# Engineering a minibinder against a DUF1858 domain-containing protein

Target, a DUF1858 domain-containing protein from Myxococcota: MRDGPDLGLRRVPTEALQTMLRQLHRGQLACPITPVALAGLGLQDLSESIMNGLRGLDAAGVRAVLVAVLGERTPR

Starting design, an 82-residue minibinder: SAADVRLSRRQRRHASRFLRWLMRFLARKGYSPSQAREFFRRQRDIIMEALRAAGFTPSEANRAIREAIRSYPRIRRRARAQ

Here is the predicted structure of the unmutated complex.
Amino acid sequence: MRDGPDLGLRRVPTEALQTMLRQLHRGQLACPITPVALAGLGLQDLSESIMNGLRGLDAAGVRAVLVAVLGERTPR
Amino acid sequence: SAADVRLSRRQRRHASRFLRWLMRFLARKGYSPSQAREFFRRQRDIIMEALRAAGFTPSEANRAIREAIRSYPRIRRRARAQ
């Protein structure tokens, strides 16, 4: 059972998060996310960190976490 | 518009869940209502793109964002009590 939005993605590079969000918007990132799908995006080196943050989430949950993390990174 | 009325129930539920999760995330991080309004303002492009990808028209997305901002104080109180 997860305690709410998982913030483990803070160590994942912004470019990787943007790639995932872009593919999700295109309908080309299946959720729940799998390591195989991440490898298909060239993100295999980040797979453990990404899975720690997004394991088990449906598309709405993945989108919300990605938007929240990316939004916190944007300068004022 | 007639297209707005025909947006699937699944698409609307998905977009509503996205905003609800986002507000809960902000609430758990301790954002005040004014800070949440500022987050939605600064990140409008990303949030709009997510809502448009979920099938919202621009008009529907703007309304959903206004409603989210308006409801945030209540969402914040519930999230902090849990």

The site centers on the target's helical stretch from Ala59 to Glu72, where Ala64, Val67, Ala68 and Gly71 offer a largely nonpolar surface beside the charged Arg63 and Glu72. Around it lie target Pro5, Asp6, Leu21 and His25, and loops carrying Asp58 and Thr74. The binder meets this surface with two helices and the loop between them.

Every structure here is a computed model, and every binding outcome is a prediction rather than a measurement. Each step tests one mutation in the working design, the best sequence up to that point.

## Step 1: A50T

The A50T variant's predicted affinity is higher than that of the starting design. On binder helix 2, threonine rests against target Arg63 just as alanine did, while binder Lys29 gains a contact with target Pro5. The larger side chain may fill the space better, but the contacts offer no clear explanation. Thr50 enters the working design.

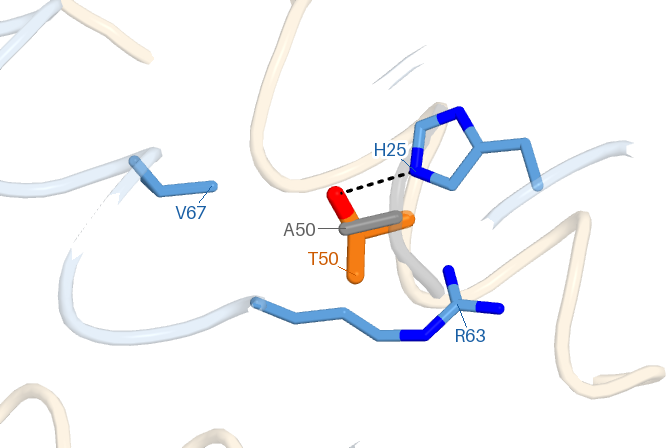
A50T near target His25, Arg63 and Val67, with the old side chain gray, the new one orange and target residues blue. Throughout, dashed lines are the polar contacts of just the one model drawn; the discussion ignores those that don't recur across predictions.

## Step 2: F18L

In this model, F18L leaves the binder far worse at binding. Phe18, on binder helix 1, lies across target Arg63, Ala64 and Val67; with leucine, the complex has no reliable arrangement. Both residues are hydrophobic, so nonpolar character alone seems insufficient here. Phe18 stays.

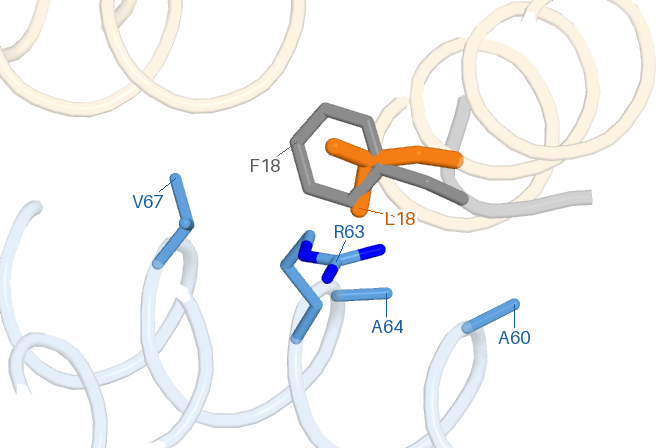
F18L with target Ala60, Arg63, Ala64 and Val67.

## Step 3: E49K

E49K is predicted to weaken affinity. Glu49, on binder helix 2, lies against target His25, and the lysine variant cannot be placed with confidence. An acidic side chain plausibly suits histidine, which can donate a hydrogen bond or carry positive charge, better than a basic one does. Glu49 is kept.

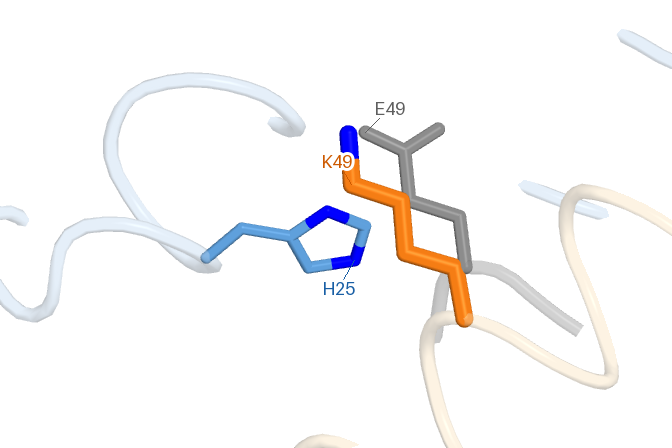
E49K beside target His25.

## Step 4: F39Y

The F39Y variant's computed affinity is far below that of the working design. Phe39, on binder helix 2, covers target Ala68 and Gly71, whereas tyrosine yields no dependable complex. A ring lying close against such small residues may have neither room nor a partner for an added hydroxyl. The mutation is discarded.

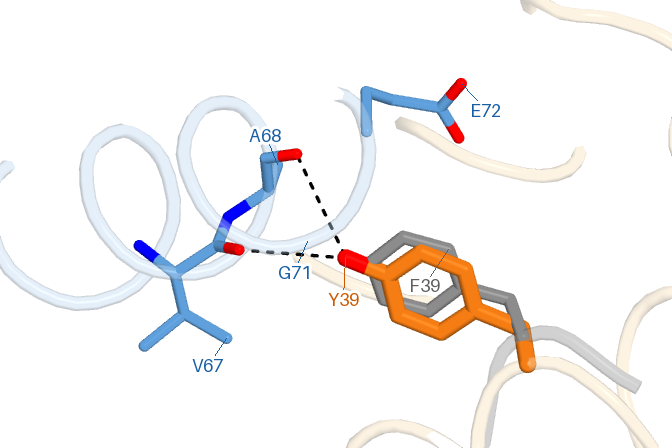
F39Y with target Val67, Ala68, Gly71 and Glu72.

## Step 5: F18N

F18N appears to leave the modeled binder far worse at binding. The binding mode becomes uncertain once asparagine replaces the helix 1 ring that covered target Arg63, Ala64 and Val67. A polar amide is probably a poor match for this mostly nonpolar patch. The working design keeps Phe18.

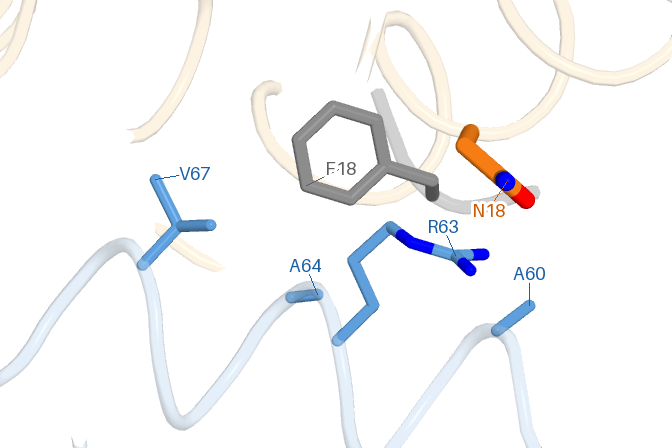
F18N with target Ala60, Arg63, Ala64 and Val67.

## Step 6: Y31K

The prediction for Y31K is weaker affinity. From the binder's loop, Tyr31 donates a hydrogen bond to target Glu72. Lysine could in principle pair with that carboxylate, yet the model finds no convincing placement for the variant. The rigid ring may position a donor better than a flexible chain can. Tyr31 remains.

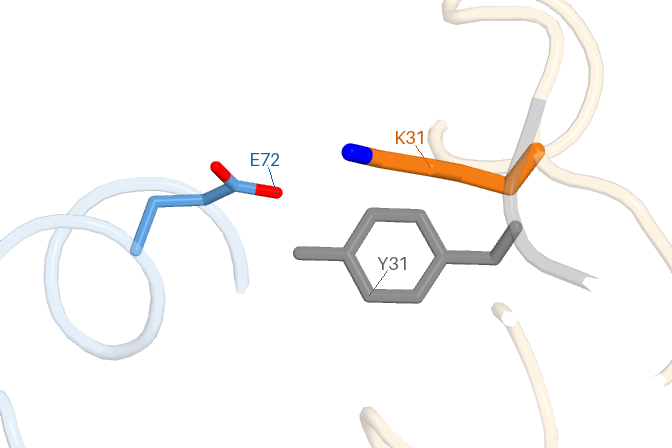
Y31K beside target Glu72.

## Step 7: A54I

The A54I variant's predicted affinity is far higher than that of the working design. Ala54, on binder helix 2, has no lasting contact with the target, but isoleucine reaches target Arg63. Arginine has a hydrocarbon stem beneath its charged tip, and covering that stem may account for the gain.

Helix 1 contacts also shift: binder Lys29 trades target Pro5 for a salt bridge with target Asp6, and binder Phe25 leaves target Leu7. Ile54 joins Thr50 in the working design.

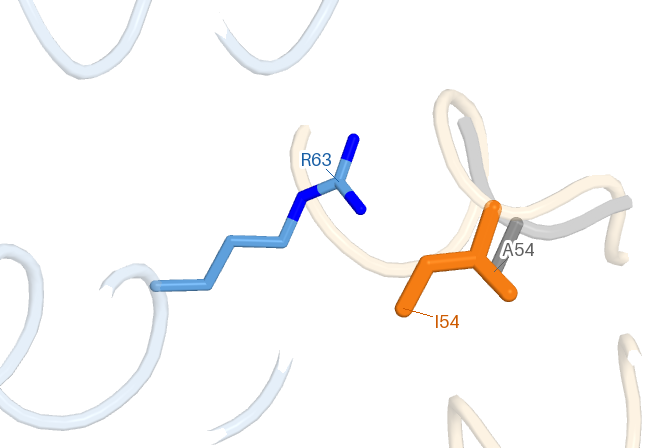
A54I beside target Arg63.

## Step 8: K29R

In this model, K29R leaves the binder about as good at binding as before. Lys29, on binder helix 1, forms salt bridges with target Asp6 and Glu72, and arginine reproduces them. Either positive side chain seems to serve this acidic pair. With no clear gain, Lys29 stays.

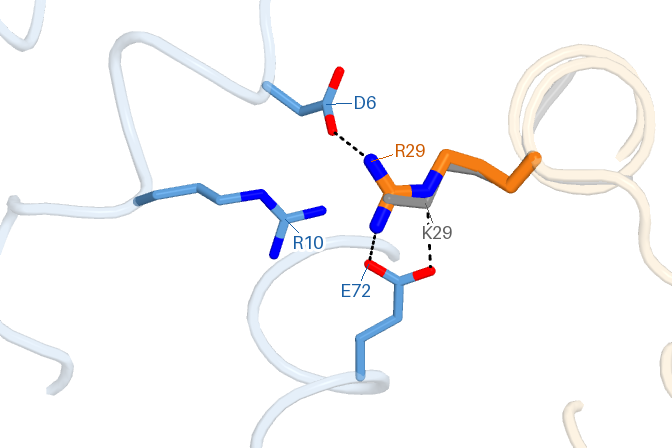
K29R with target Asp6, Arg10 and Glu72.

## Step 9: Q43N

Q43N is predicted to improve affinity. Gln43, on binder helix 2, touches target Gly71 and hydrogen-bonds to the backbone of Gly71 and Thr74. Asparagine keeps the Gly71 interactions and also bonds to Thr74.

Nearby, binder Phe39 gains contact with target Glu72, and binder Arg42 forms hydrogen bonds to the target backbone at Gly71 and Thr74. The shorter amide may let helix 2 settle more snugly. Asn43 is carried forward with Thr50 and Ile54.

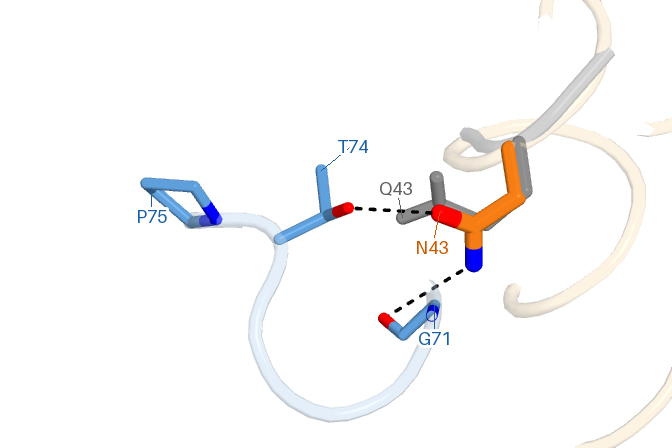
Q43N with target Gly71, Thr74 and Pro75.

## Step 10: R17L

The R17L variant's computed affinity is about the same as that of the working design. Arg17, on binder helix 1, forms a salt bridge with target Asp58, while leucine only grazes target Ala60. The bridge evidently contributes little in the model, perhaps because water competes for charges at the rim of an interface. Arg17 is retained.

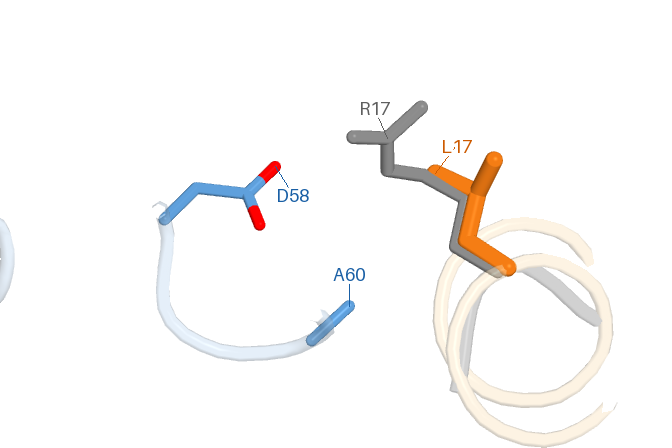
R17L with target Asp58 and Ala60.

## Step 11: E38M

E38M appears to leave the modeled binder no better or worse at binding. Neither glutamate nor methionine at this helix 2 position engages the target consistently. Binder Trp21 loses contact with target Leu57, and binder Arg42 loses its backbone bonds to target Gly71 and Thr74. Those bonds therefore seem dispensable and may not explain the gain in step 9. Glu38 stays.

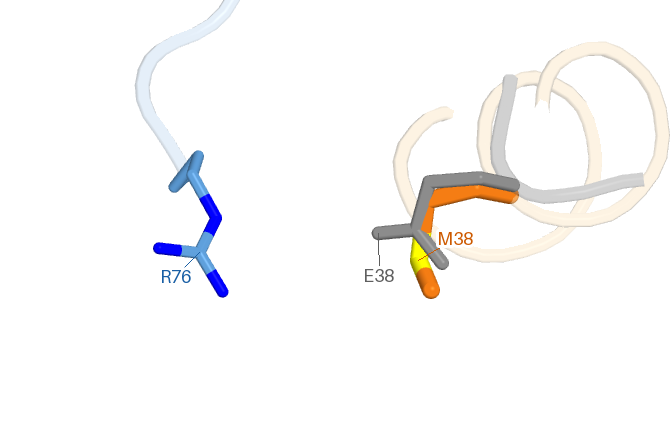
E38M near target Arg76.

## Step 12: N43W

N43W is predicted to weaken affinity greatly. Tryptophan preserves the contact and backbone hydrogen bond with target Gly71, but merely leans on target Thr74 where asparagine bonded to it. Binder Phe39 loses target Ala68 and Glu72, and binder Arg42 loses its bond to Gly71. The bulky indole probably props helix 2 away from the surface, consistent with the earlier advantage of a shorter side chain. Asn43 remains.

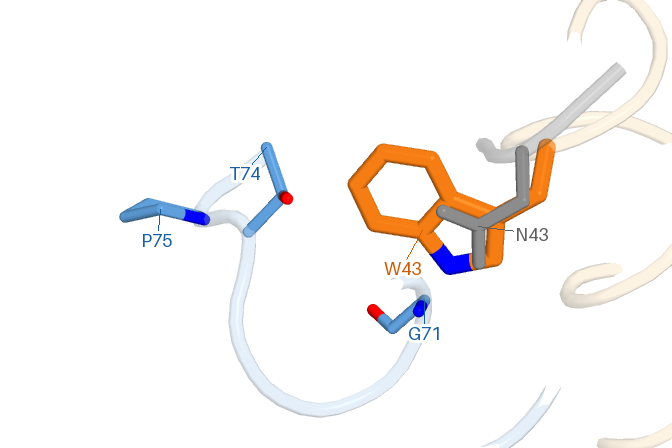
N43W with target Gly71, Thr74 and Pro75.

## Step 13: T50A

The T50A variant's predicted affinity roughly matches that of the working design. By now binder Thr50 touches target His25 and Arg63 and hydrogen-bonds to His25; alanine keeps only the Arg63 contact. Binder His14 also loses a hydrogen bond to Arg63, while binder Phe25 gains contact with target Glu72.

This reversal of step 1 suggests that threonine's advantage depends on context and fades once Ile54 and Asn43 are present. The working design keeps Thr50.

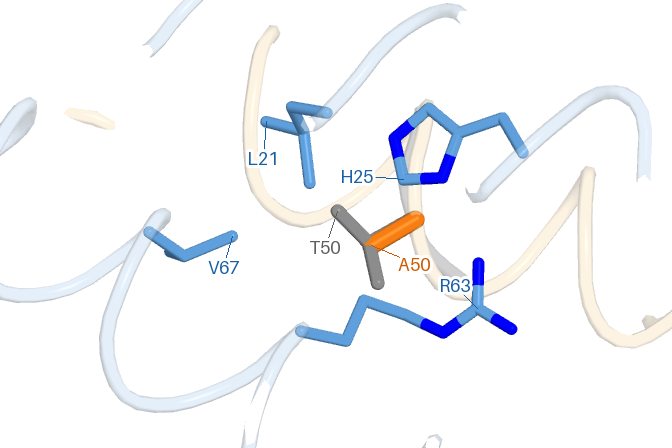
T50A with target Leu21, His25, Arg63 and Val67.

## Step 14: F18W

In this model, F18W leaves the binder far worse at binding. Tryptophan retains phenylalanine's contacts with target Arg63, Ala64 and Val67 and extends to Ala60. However, binder His14 loses target Ala60 and its bond to Arg63, and binder Leu22 loses target Val67. The larger ring seems to win its extra reach by displacing its helix 1 neighbors. The mutation is not adopted.

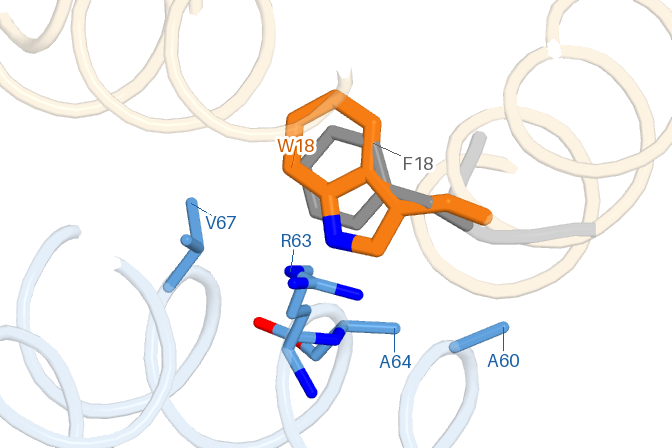
F18W with target Ala60, Arg63, Ala64 and Val67.

## Step 15: I54D

The prediction for I54D is weaker affinity. Aspartate replaces isoleucine's nonpolar contact with target Arg63 by a salt bridge to the same residue. Meanwhile binder His14 loses its interactions with target Ala60 and Arg63, and binder Trp21 loses target Leu57. From this position, covering the arginine seems worth more than pairing with its charge, which requires both partners to shed water. Ile54 stays.

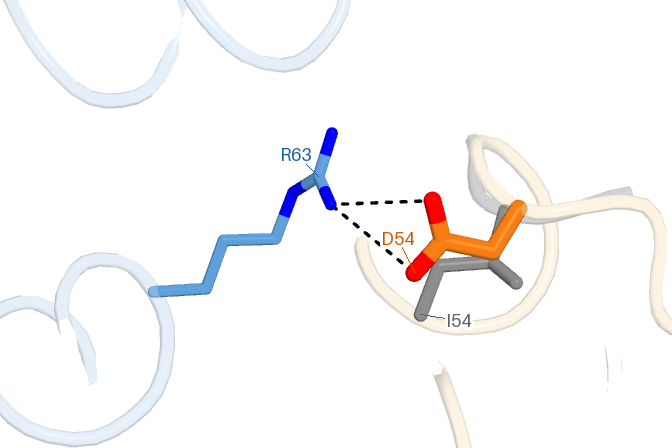
I54D beside target Arg63.

## Step 16: F18V

The F18V variant's computed affinity is about level with that of the working design. Valine keeps target Arg63 and Ala64, gives up Val67 and picks up Ala60, while binder Phe25 gains contact with target Glu72.

An aromatic ring is thus not essential at binder position 18, and size alone cannot explain the series. Valine's compact branching may fit where leucine does not, but leucine was tested in an earlier working design, and the contacts do not settle the difference. Phe18 is kept.

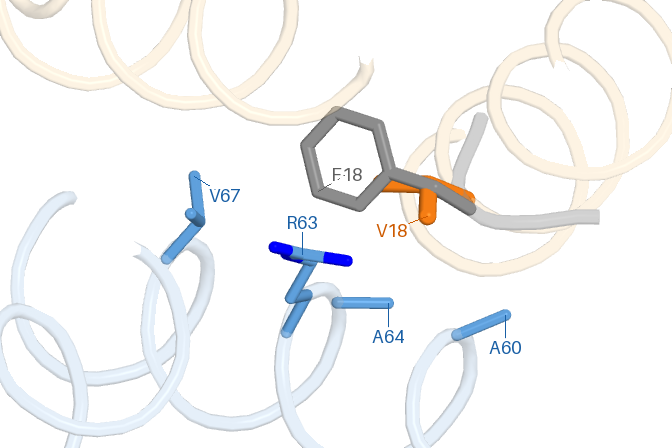
F18V with target Ala60, Arg63, Ala64 and Val67.

## Step 17: F39A

F39A appears to leave the modeled binder far worse at binding. Phe39 spans target Ala68, Gly71 and Glu72, and alanine holds none of them. Binder Phe25 and Lys29 also lose target Asp6, and binder Arg42 loses its bond to Gly71. Together with F39Y, this suggests a close fit that calls for a full nonpolar ring without a polar tip. Phe39 remains.

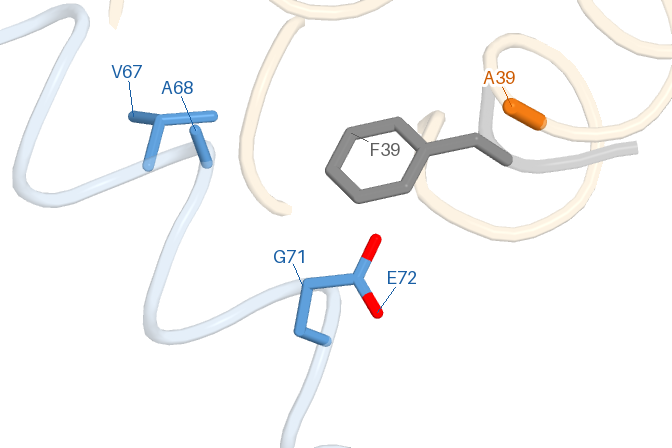
F39A with target Val67, Ala68, Gly71 and Glu72.

## Step 18: F25E

F25E is predicted to weaken affinity greatly. Phe25, on binder helix 1, sits against target Asp6 and Ala68, and the glutamate variant has no trustworthy bound arrangement. The mutation removes nonpolar cover from Ala68 and probably brings negative charge close to target Asp6 and Glu72. Phe25 stays.

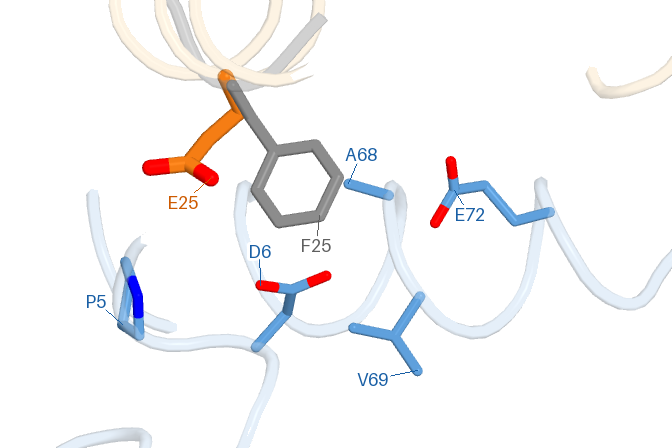
F25E, with the variant laid onto the earlier design's pose, among target Pro5, Asp6, Ala68, Val69 and Glu72.

## The resulting design

The best design overall carries A50T, A54I and Q43N, all on helix 2. Its interface is modeled with confidence, and its predicted binding is far stronger than that of the starting design.

Final sequence: SAADVRLSRRQRRHASRFLRWLMRFLARKGYSPSQAREFFRRNRDIIMETLRAIGFTPSEANRAIREAIRSYPRIRRRARAQ

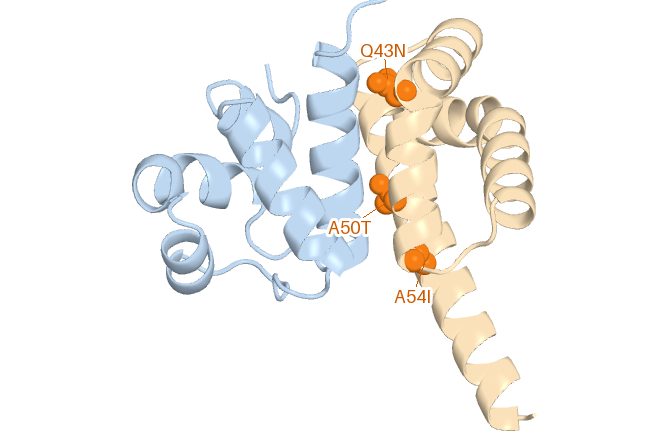
The whole final complex, with the target pale blue, the binder pale orange and the side chains that differ from the start as orange spheres.

## What this target wants from a binder

The predictions favor closely fitted nonpolar side chains along the target helix from Arg63 to Gly71. They favor phenylalanine at binder positions 25 and 39, around target Ala68, and isoleucine at position 54, against target Arg63. Position 18 accepts phenylalanine or valine. Binder Leu22 and Ile46 also cover target Val67, though neither is tested by mutation.

Around this core, the models prefer a short amide at binder position 43 for target Gly71 and Thr74, Tyr31 for target Glu72, and Glu49 beside target His25. Lysine and arginine serve equally at position 29, facing target Asp6 and Glu72. Positions 17 and 38 tolerate the nonpolar replacements tried, and position 50 takes threonine or alanine in the final context.

The predictions argue against tryptophan at binder positions 18 and 43, leucine or asparagine at 18, tyrosine or alanine at 39, acidic residues at 25 and 54, and lysine at 31 and 49. Across the modeled site, they favor preserving the fit of neighboring residues over adding a contact or salt bridge that disturbs it.